# A helical minibinder against SUKH-1

Target, the SMI1/KNR4 family protein SUKH-1 from Weeksellaceae: MTVEYLKIFLKYPRIDEDINKGVPEKEIELLEQAYNNSKPFPKVLKELIFLAGNYCFAVDYSIYDSPFEMQDQERLELLELHKLIIPRPFFFICLASYGLPLFIFLDEGDNPSLNQLEENPIPEKYFRRVNGTLPELIKLRISNHLKGFSMF

Starting binder, 66 residues: VHEALLERYARLMFRAERKIELKGGGNPQQRRHADWVAMRVAALPPEERAAYERMLQELREADRRQ

The target site combined acidic residues, including Asp60, Asp65, Glu74, Glu77 and Glu80, with nonpolar surfaces on Ile63, Leu81, Tyr98 and Phe152. Two binder helices faced it. All structures and binding effects here were computed, not measured. Each variant was compared with its parent sequence, the best design up to that point.

## 1. R8H+Y9R+Q29V

With R8H+Y9R+Q29V, the binder ranked far below its parent in predicted binding. Arg8 had formed salt bridges with target Glu74 and Glu77, Tyr9 had grazed target Tyr98, and Gln29 had hydrogen-bonded to the target backbone. No reliable pose emerged. A short, mostly neutral histidine probably could not maintain those bridges, although any of the swaps could have contributed.

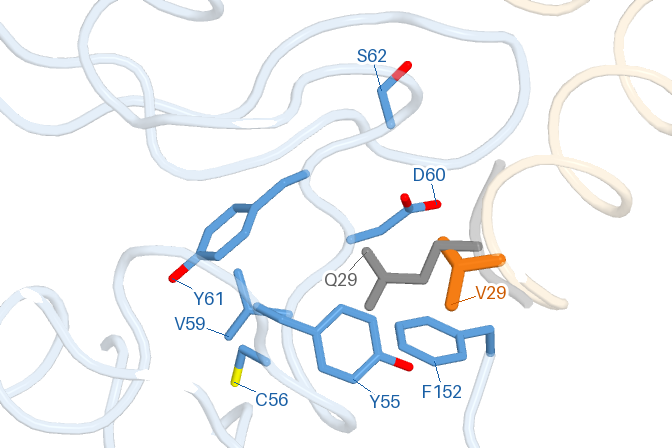
Q29V overlaid on the parent pose near target Asp60 and Tyr61, with the old side chain gray, the new orange and target residues blue. Dashes in these pictures mark polar contacts in a single prediction; the discussion ignores those that don't recur across predictions.

## 2. K23E+R32E

Once the binder acquired K23E+R32E, the complex was predicted to be less stable. Lys23 had paired with target Asp65, and Arg32 had rested against target Phe152. The new geometry was uncertain, but two charge reversals plausibly suited this acidic surface poorly.

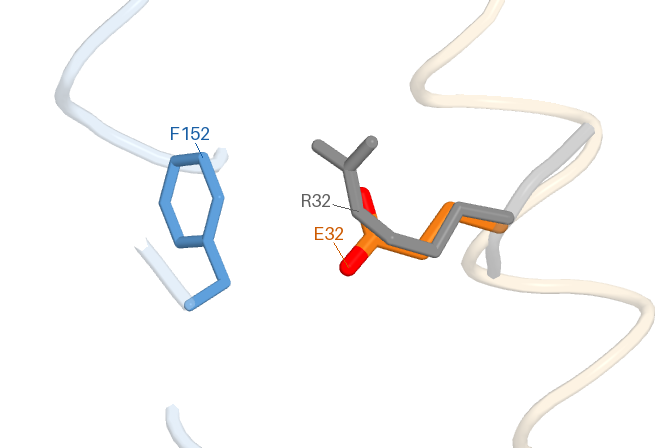
R32E overlaid on the parent pose beside target Phe152.

## 3. K19E+R40V

When K19E+R40V was made, modelled binding was severely compromised. Lys19 had bridged target Asp65 and Glu69, while Arg40 had contacted target Tyr98. The variant could not be placed confidently; glutamate may have repelled both acids, and valine may have lacked reach.

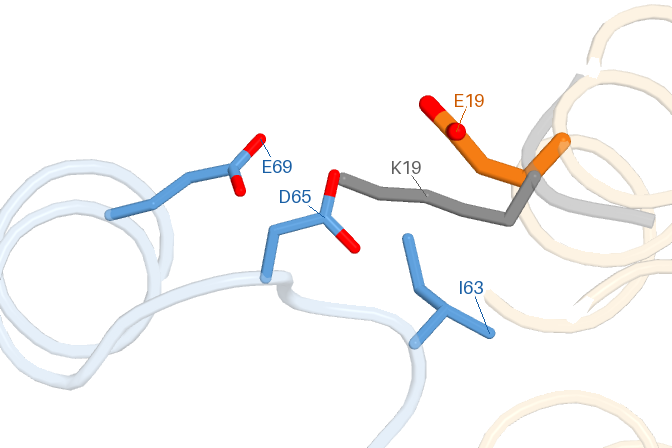
K19E with target Ile63, Asp65 and Glu69.

## 4. W36Q

With W36Q, predicted binding ranked alongside that of the parent sequence, which was retained. Neither side chain at this helix 2 position touched the target consistently, which probably explained the tolerance.

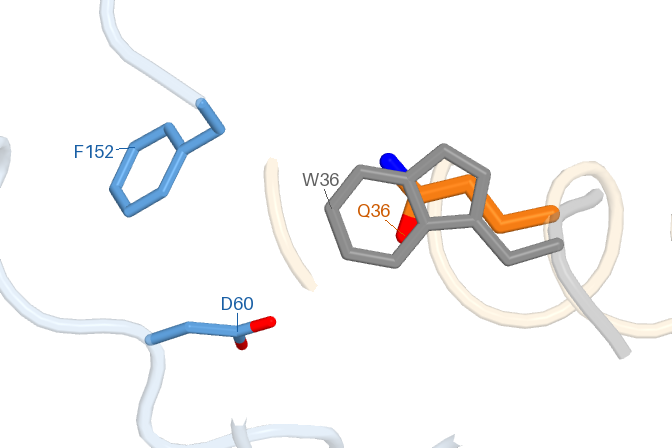
W36Q with target Asp60 and Phe152.

## 5. R11K+R32E+W36Q

After R11K+R32E+W36Q, the complex was expected to be much less stable, and its pose was unresolved. Arg11 had bridged target Glu77 and Glu80. Lysine kept the charge but lacked arginine's broad hydrogen-bonding group, while Glu32 again brought an acid to an acidic site. Their separate effects remained unknown.

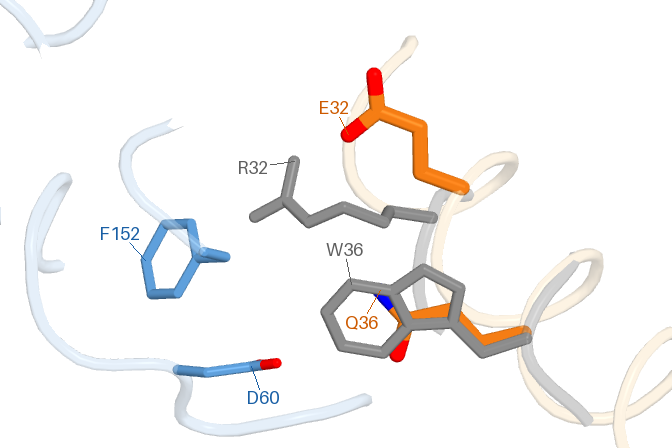
W36Q and R32E overlaid on the parent pose near target Asp60 and Phe152.

## 6. K19I

Making K19I compromised predicted binding. Lys19 had lain against target Ile63 while pairing with Asp65 and Glu69. No dependable structure resulted, but this single swap suggested that hydrocarbon alone could not replace a long, positively charged side chain.

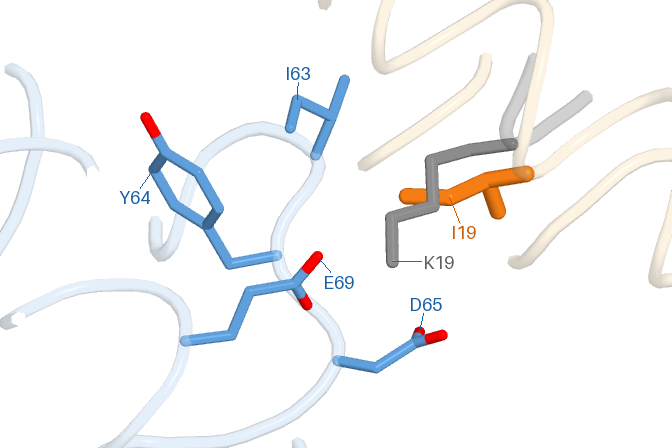
K19I with target Ile63, Asp65 and Glu69.

## 7. R32F

With R32F, the binder ranked below its parent in predicted binding. Arg32 had leaned on target Phe152, and an aromatic ring was apparently no substitute. Without a trustworthy pose, the reason stayed open.

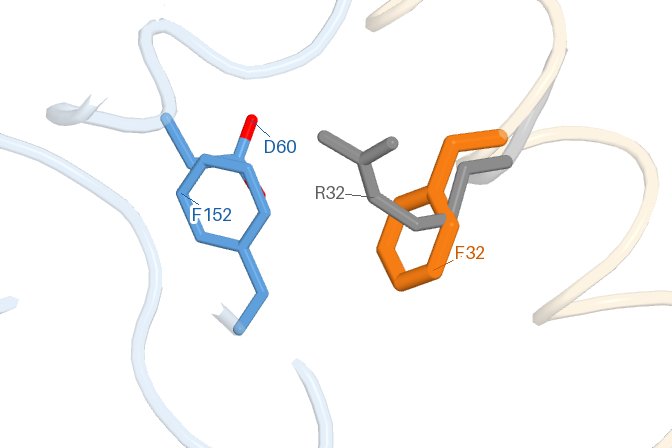
R32F with target Asp60 and Phe152.

## 8. R15D+K19R

Given R15D+K19R, the complex was computed to be less stable, with uncertain geometry. Arg15 had contacted target Ile63 and paired with Glu77. Since position 19 stayed positive, repulsion between binder Asp15 and target Glu77 was a plausible, unproven cause.

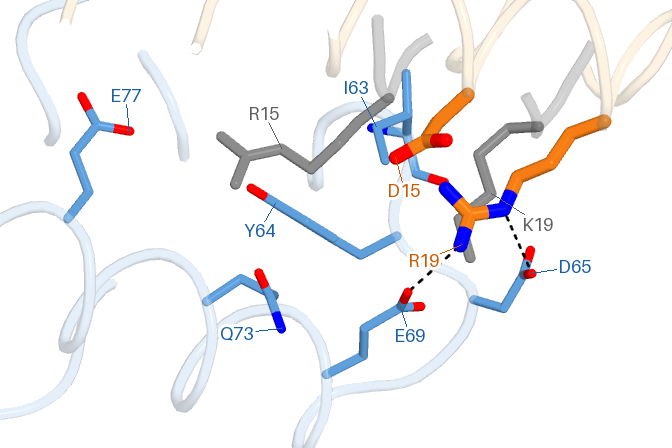
R15D and K19R with target Ile63, Asp65, Glu69 and Glu77.

## 9. H2T+Q30V

When H2T+Q30V was made, predicted binding improved, and this variant became the parent sequence. In a binder loop, Thr2 settled against target Asn120, which histidine had only brushed. On helix 2, Val30 gave up glutamine's hydrogen bonds to target Asp65 and the Ile63 backbone but still packed against Ile63. A compact nonpolar group may have suited that neighbor, though neither swap was tested alone.

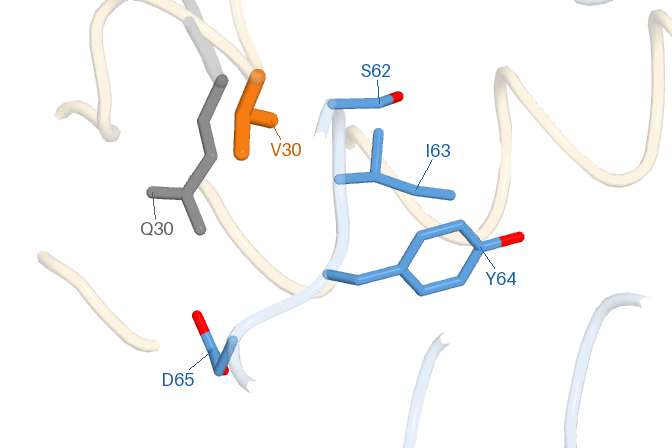
Q30V with target Ser62, Ile63 and Asp65.

## 10. W36Q

With W36Q, the binder ranked below the new parent in predicted binding. Trp36 now lay against target Ser97 and Tyr98, whereas glutamine merely skimmed Asp60. Other contacts rearranged, with binder Thr2 leaving target Asn120. Unlike in variant 4, the tryptophan had packing to lose, which may explain the difference.

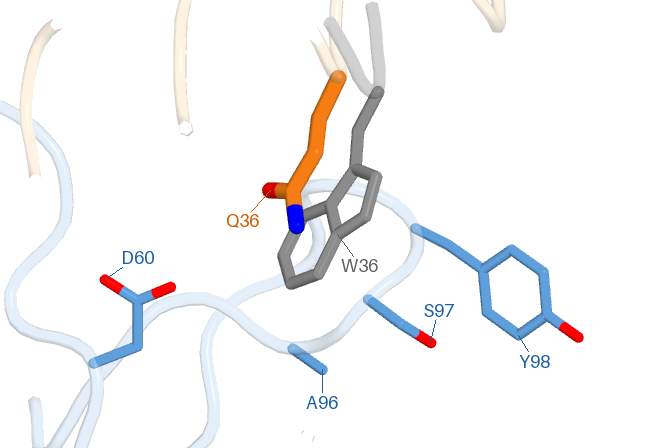
W36Q with target Asp60, Ser97 and Tyr98.

## 11. L5R+R11Y

Once the binder acquired L5R+R11Y, the complex was predicted to be far less stable, without a convincing pose. Leu5 had touched target Glu119, and Arg11 had contacted target Glu77 and Leu81 while pairing with Glu80. Tyrosine could not supply that salt bridge, a likely part of the cost.

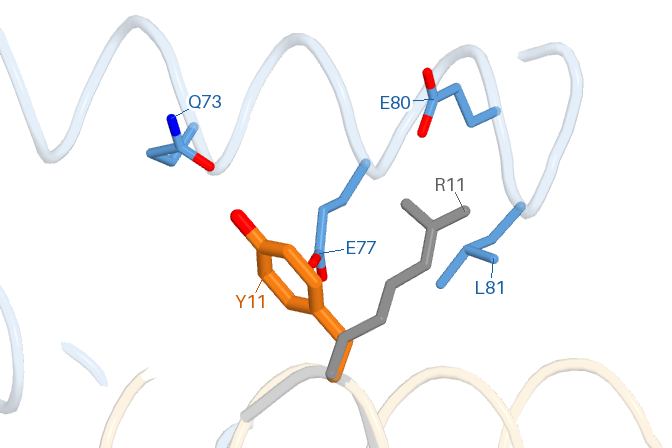
R11Y overlaid on the parent pose near target Glu77, Glu80 and Leu81.

## 12. R8P

Making R8P severely compromised modelled binding. Arg8 had engaged target Glu74, Glu77 and the Gly99 backbone; proline only grazed target Gln73 and Leu76 in a shifted pose. Besides removing the charge, proline probably disturbed helix 1, since it lacks a backbone hydrogen-bond donor.

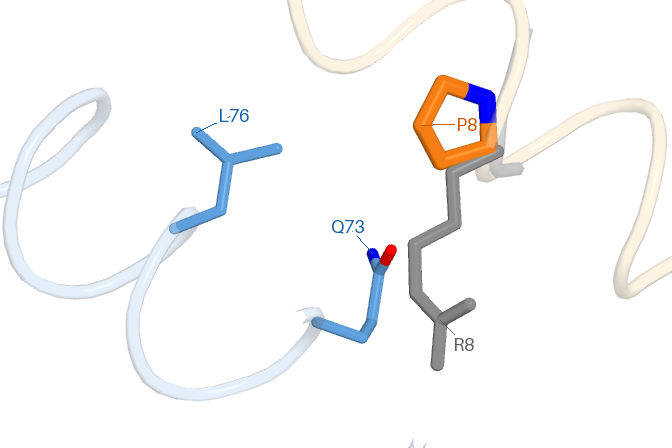
R8P near target Gln73 and Leu76, with the parent overlaid on the new pose.

## 13. R11Y+H33E+W36L

With R11Y+H33E+W36L, predicted binding ranked far below the parent's, and no clear pose emerged. His33 had hydrogen-bonded to target Asp60 and Ser62, so glutamate there risked repulsion. Losing the binder's Arg11 charge and Trp36 ring may have added to the penalty.

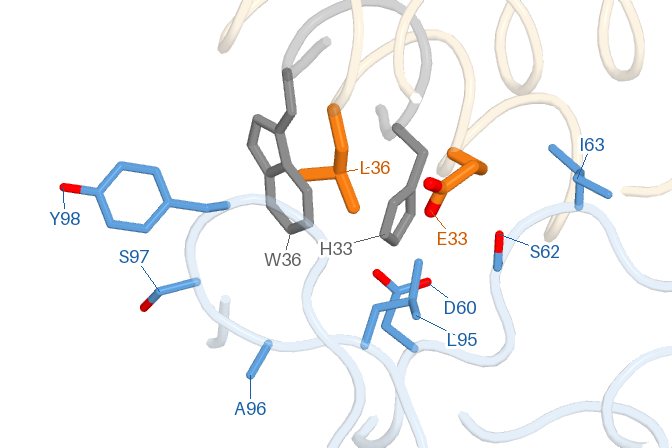
H33E and W36L with target Asp60, Ser62, Ser97 and Tyr98.

## 14. H33L

After H33L, the complex was expected to be more stable, and the swap was carried forward. Leucine traded histidine's contacts with target Asp60, Ser62 and Leu95 for packing against Tyr98. Elsewhere, binder Arg8 reached target Leu81 and binder Tyr9 hydrogen-bonded to target Glu119, while binder Lys19 lost target Glu69. Nonpolar packing and these adjustments apparently outweighed the lost polar bonds.

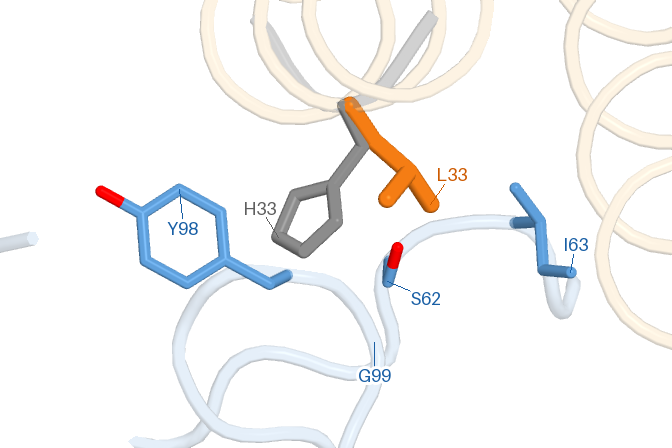
H33L near target Ser62 and Tyr98, with the parent overlaid on the new pose.

## 15. L22R+K23E+W36Q

When L22R+K23E+W36Q was made, predicted binding improved, and all three swaps entered the parent sequence. Leu22 had made no lasting contact, but Arg22 paired with target Asp65, perhaps offsetting binder Glu23's like charge nearby. Gln36 kept tryptophan's contact with target Tyr98, hydrogen-bonded to its backbone and touched Ser97. Given variants 4 and 10, glutamine's value seemed to depend on its surroundings, and no single swap could be credited.

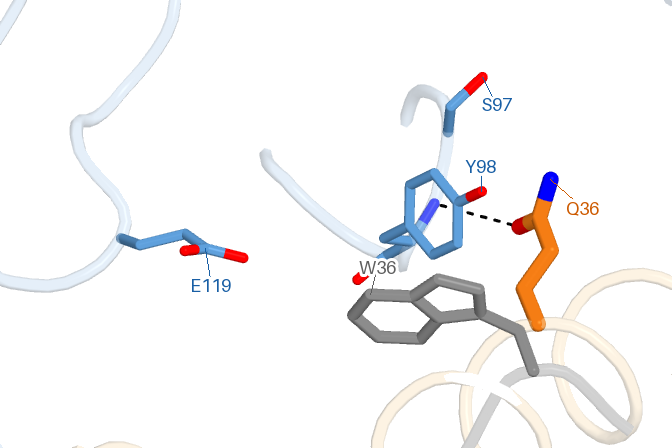
W36Q with target Ser97, Tyr98 and Glu119.

## 16. L5Y+Q29F

With L5Y+Q29F, the binder ranked below its parent in predicted binding. Tyr5 preserved leucine's contact with target Glu119. Phe29 kept target Phe152 but lost Asp60, a carboxylate probably better matched by glutamine, although added bulk at either position could have mattered.

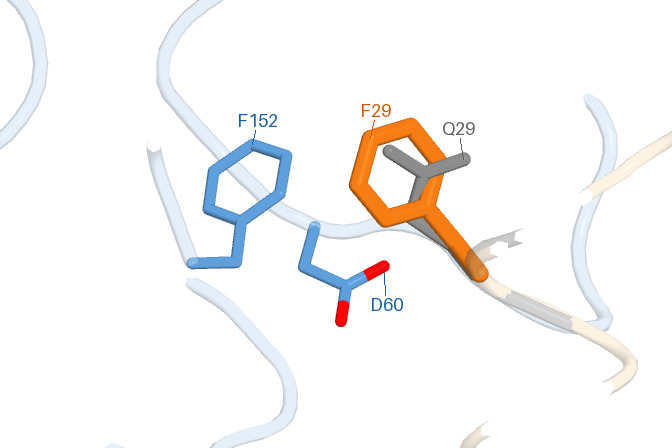
Q29F with target Asp60 and Phe152.

## 17. T2S+R8M+R32L

Given T2S+R8M+R32L, the complex was computed to be far less stable. Met8 packed against target Leu81 and Leu100 but lost the bridges to Glu74 and Glu77. Leu32 lost arginine's bridge to target Asp60 and its hold on Phe152. Position 2 changed little, so the missing arginines were the likelier cause.

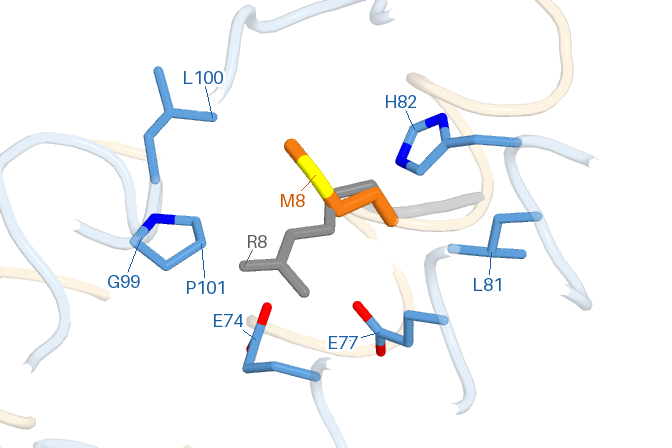
R8M with target Glu74, Glu77, Leu81 and Leu100.

## 18. T2S

Making T2S left predicted binding essentially untouched, and the parent was retained. Both side chains only brushed target Asn120, supporting the inference that the arginine swaps drove the previous result.

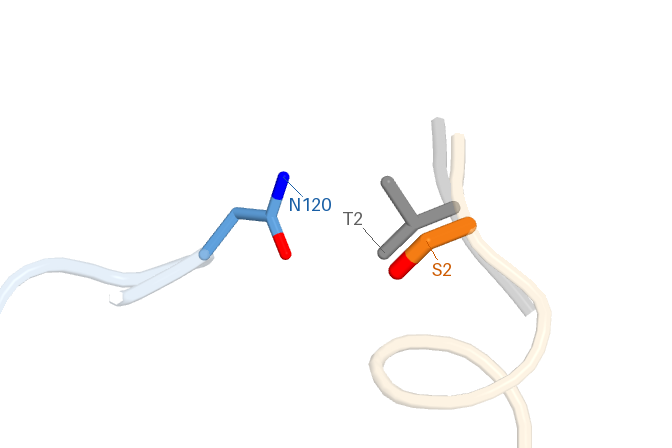
T2S beside target Asn120.

## What the predictions favored

Variant 15 was best overall, far above the start in predicted binding, and carried H2T+L22R+K23E+Q30V+H33L+W36Q.

Final sequence: VTEALLERYARLMFRAERKIEREGGGNPQVRRLADQVAMRVAALPPEERAAYERMLQELREADRRQ

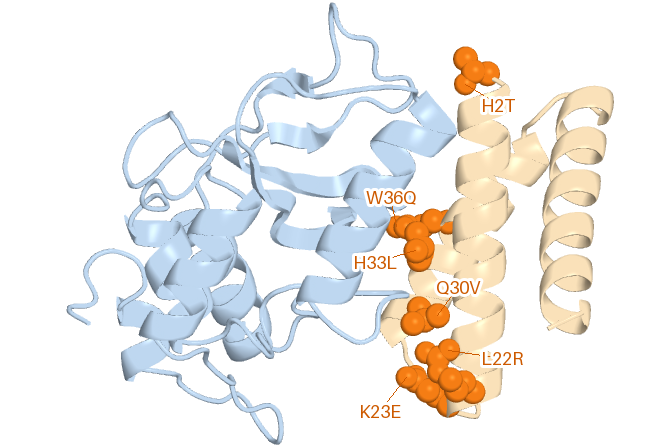
The final complex, with the target pale blue, the binder pale orange and side chains differing from the start as orange spheres.

On binder helix 1, the predictions favored long, positive side chains: Arg8, Arg11 and Arg15 facing the target's Glu74, Glu77 and Glu80 cluster, with Lys19 and Arg22 facing target Asp65. Single swaps supported positions 8 and 19 most directly.

On helix 2, they favored mixed chemistry: nonpolar Val30 and Leu33 against target Ile63 and Tyr98, respectively, and polar Gln29 and charged Arg32 beside target Asp60 and Phe152. Binder Gln36, Met39 and Arg40 also gathered around target Tyr98, although glutamine's merit depended on context.

The changes to avoid were proline within helix 1, neutral or acidic replacements for the central salt-bridging residues, and phenylalanine at binder position 32 or, less certainly, 29.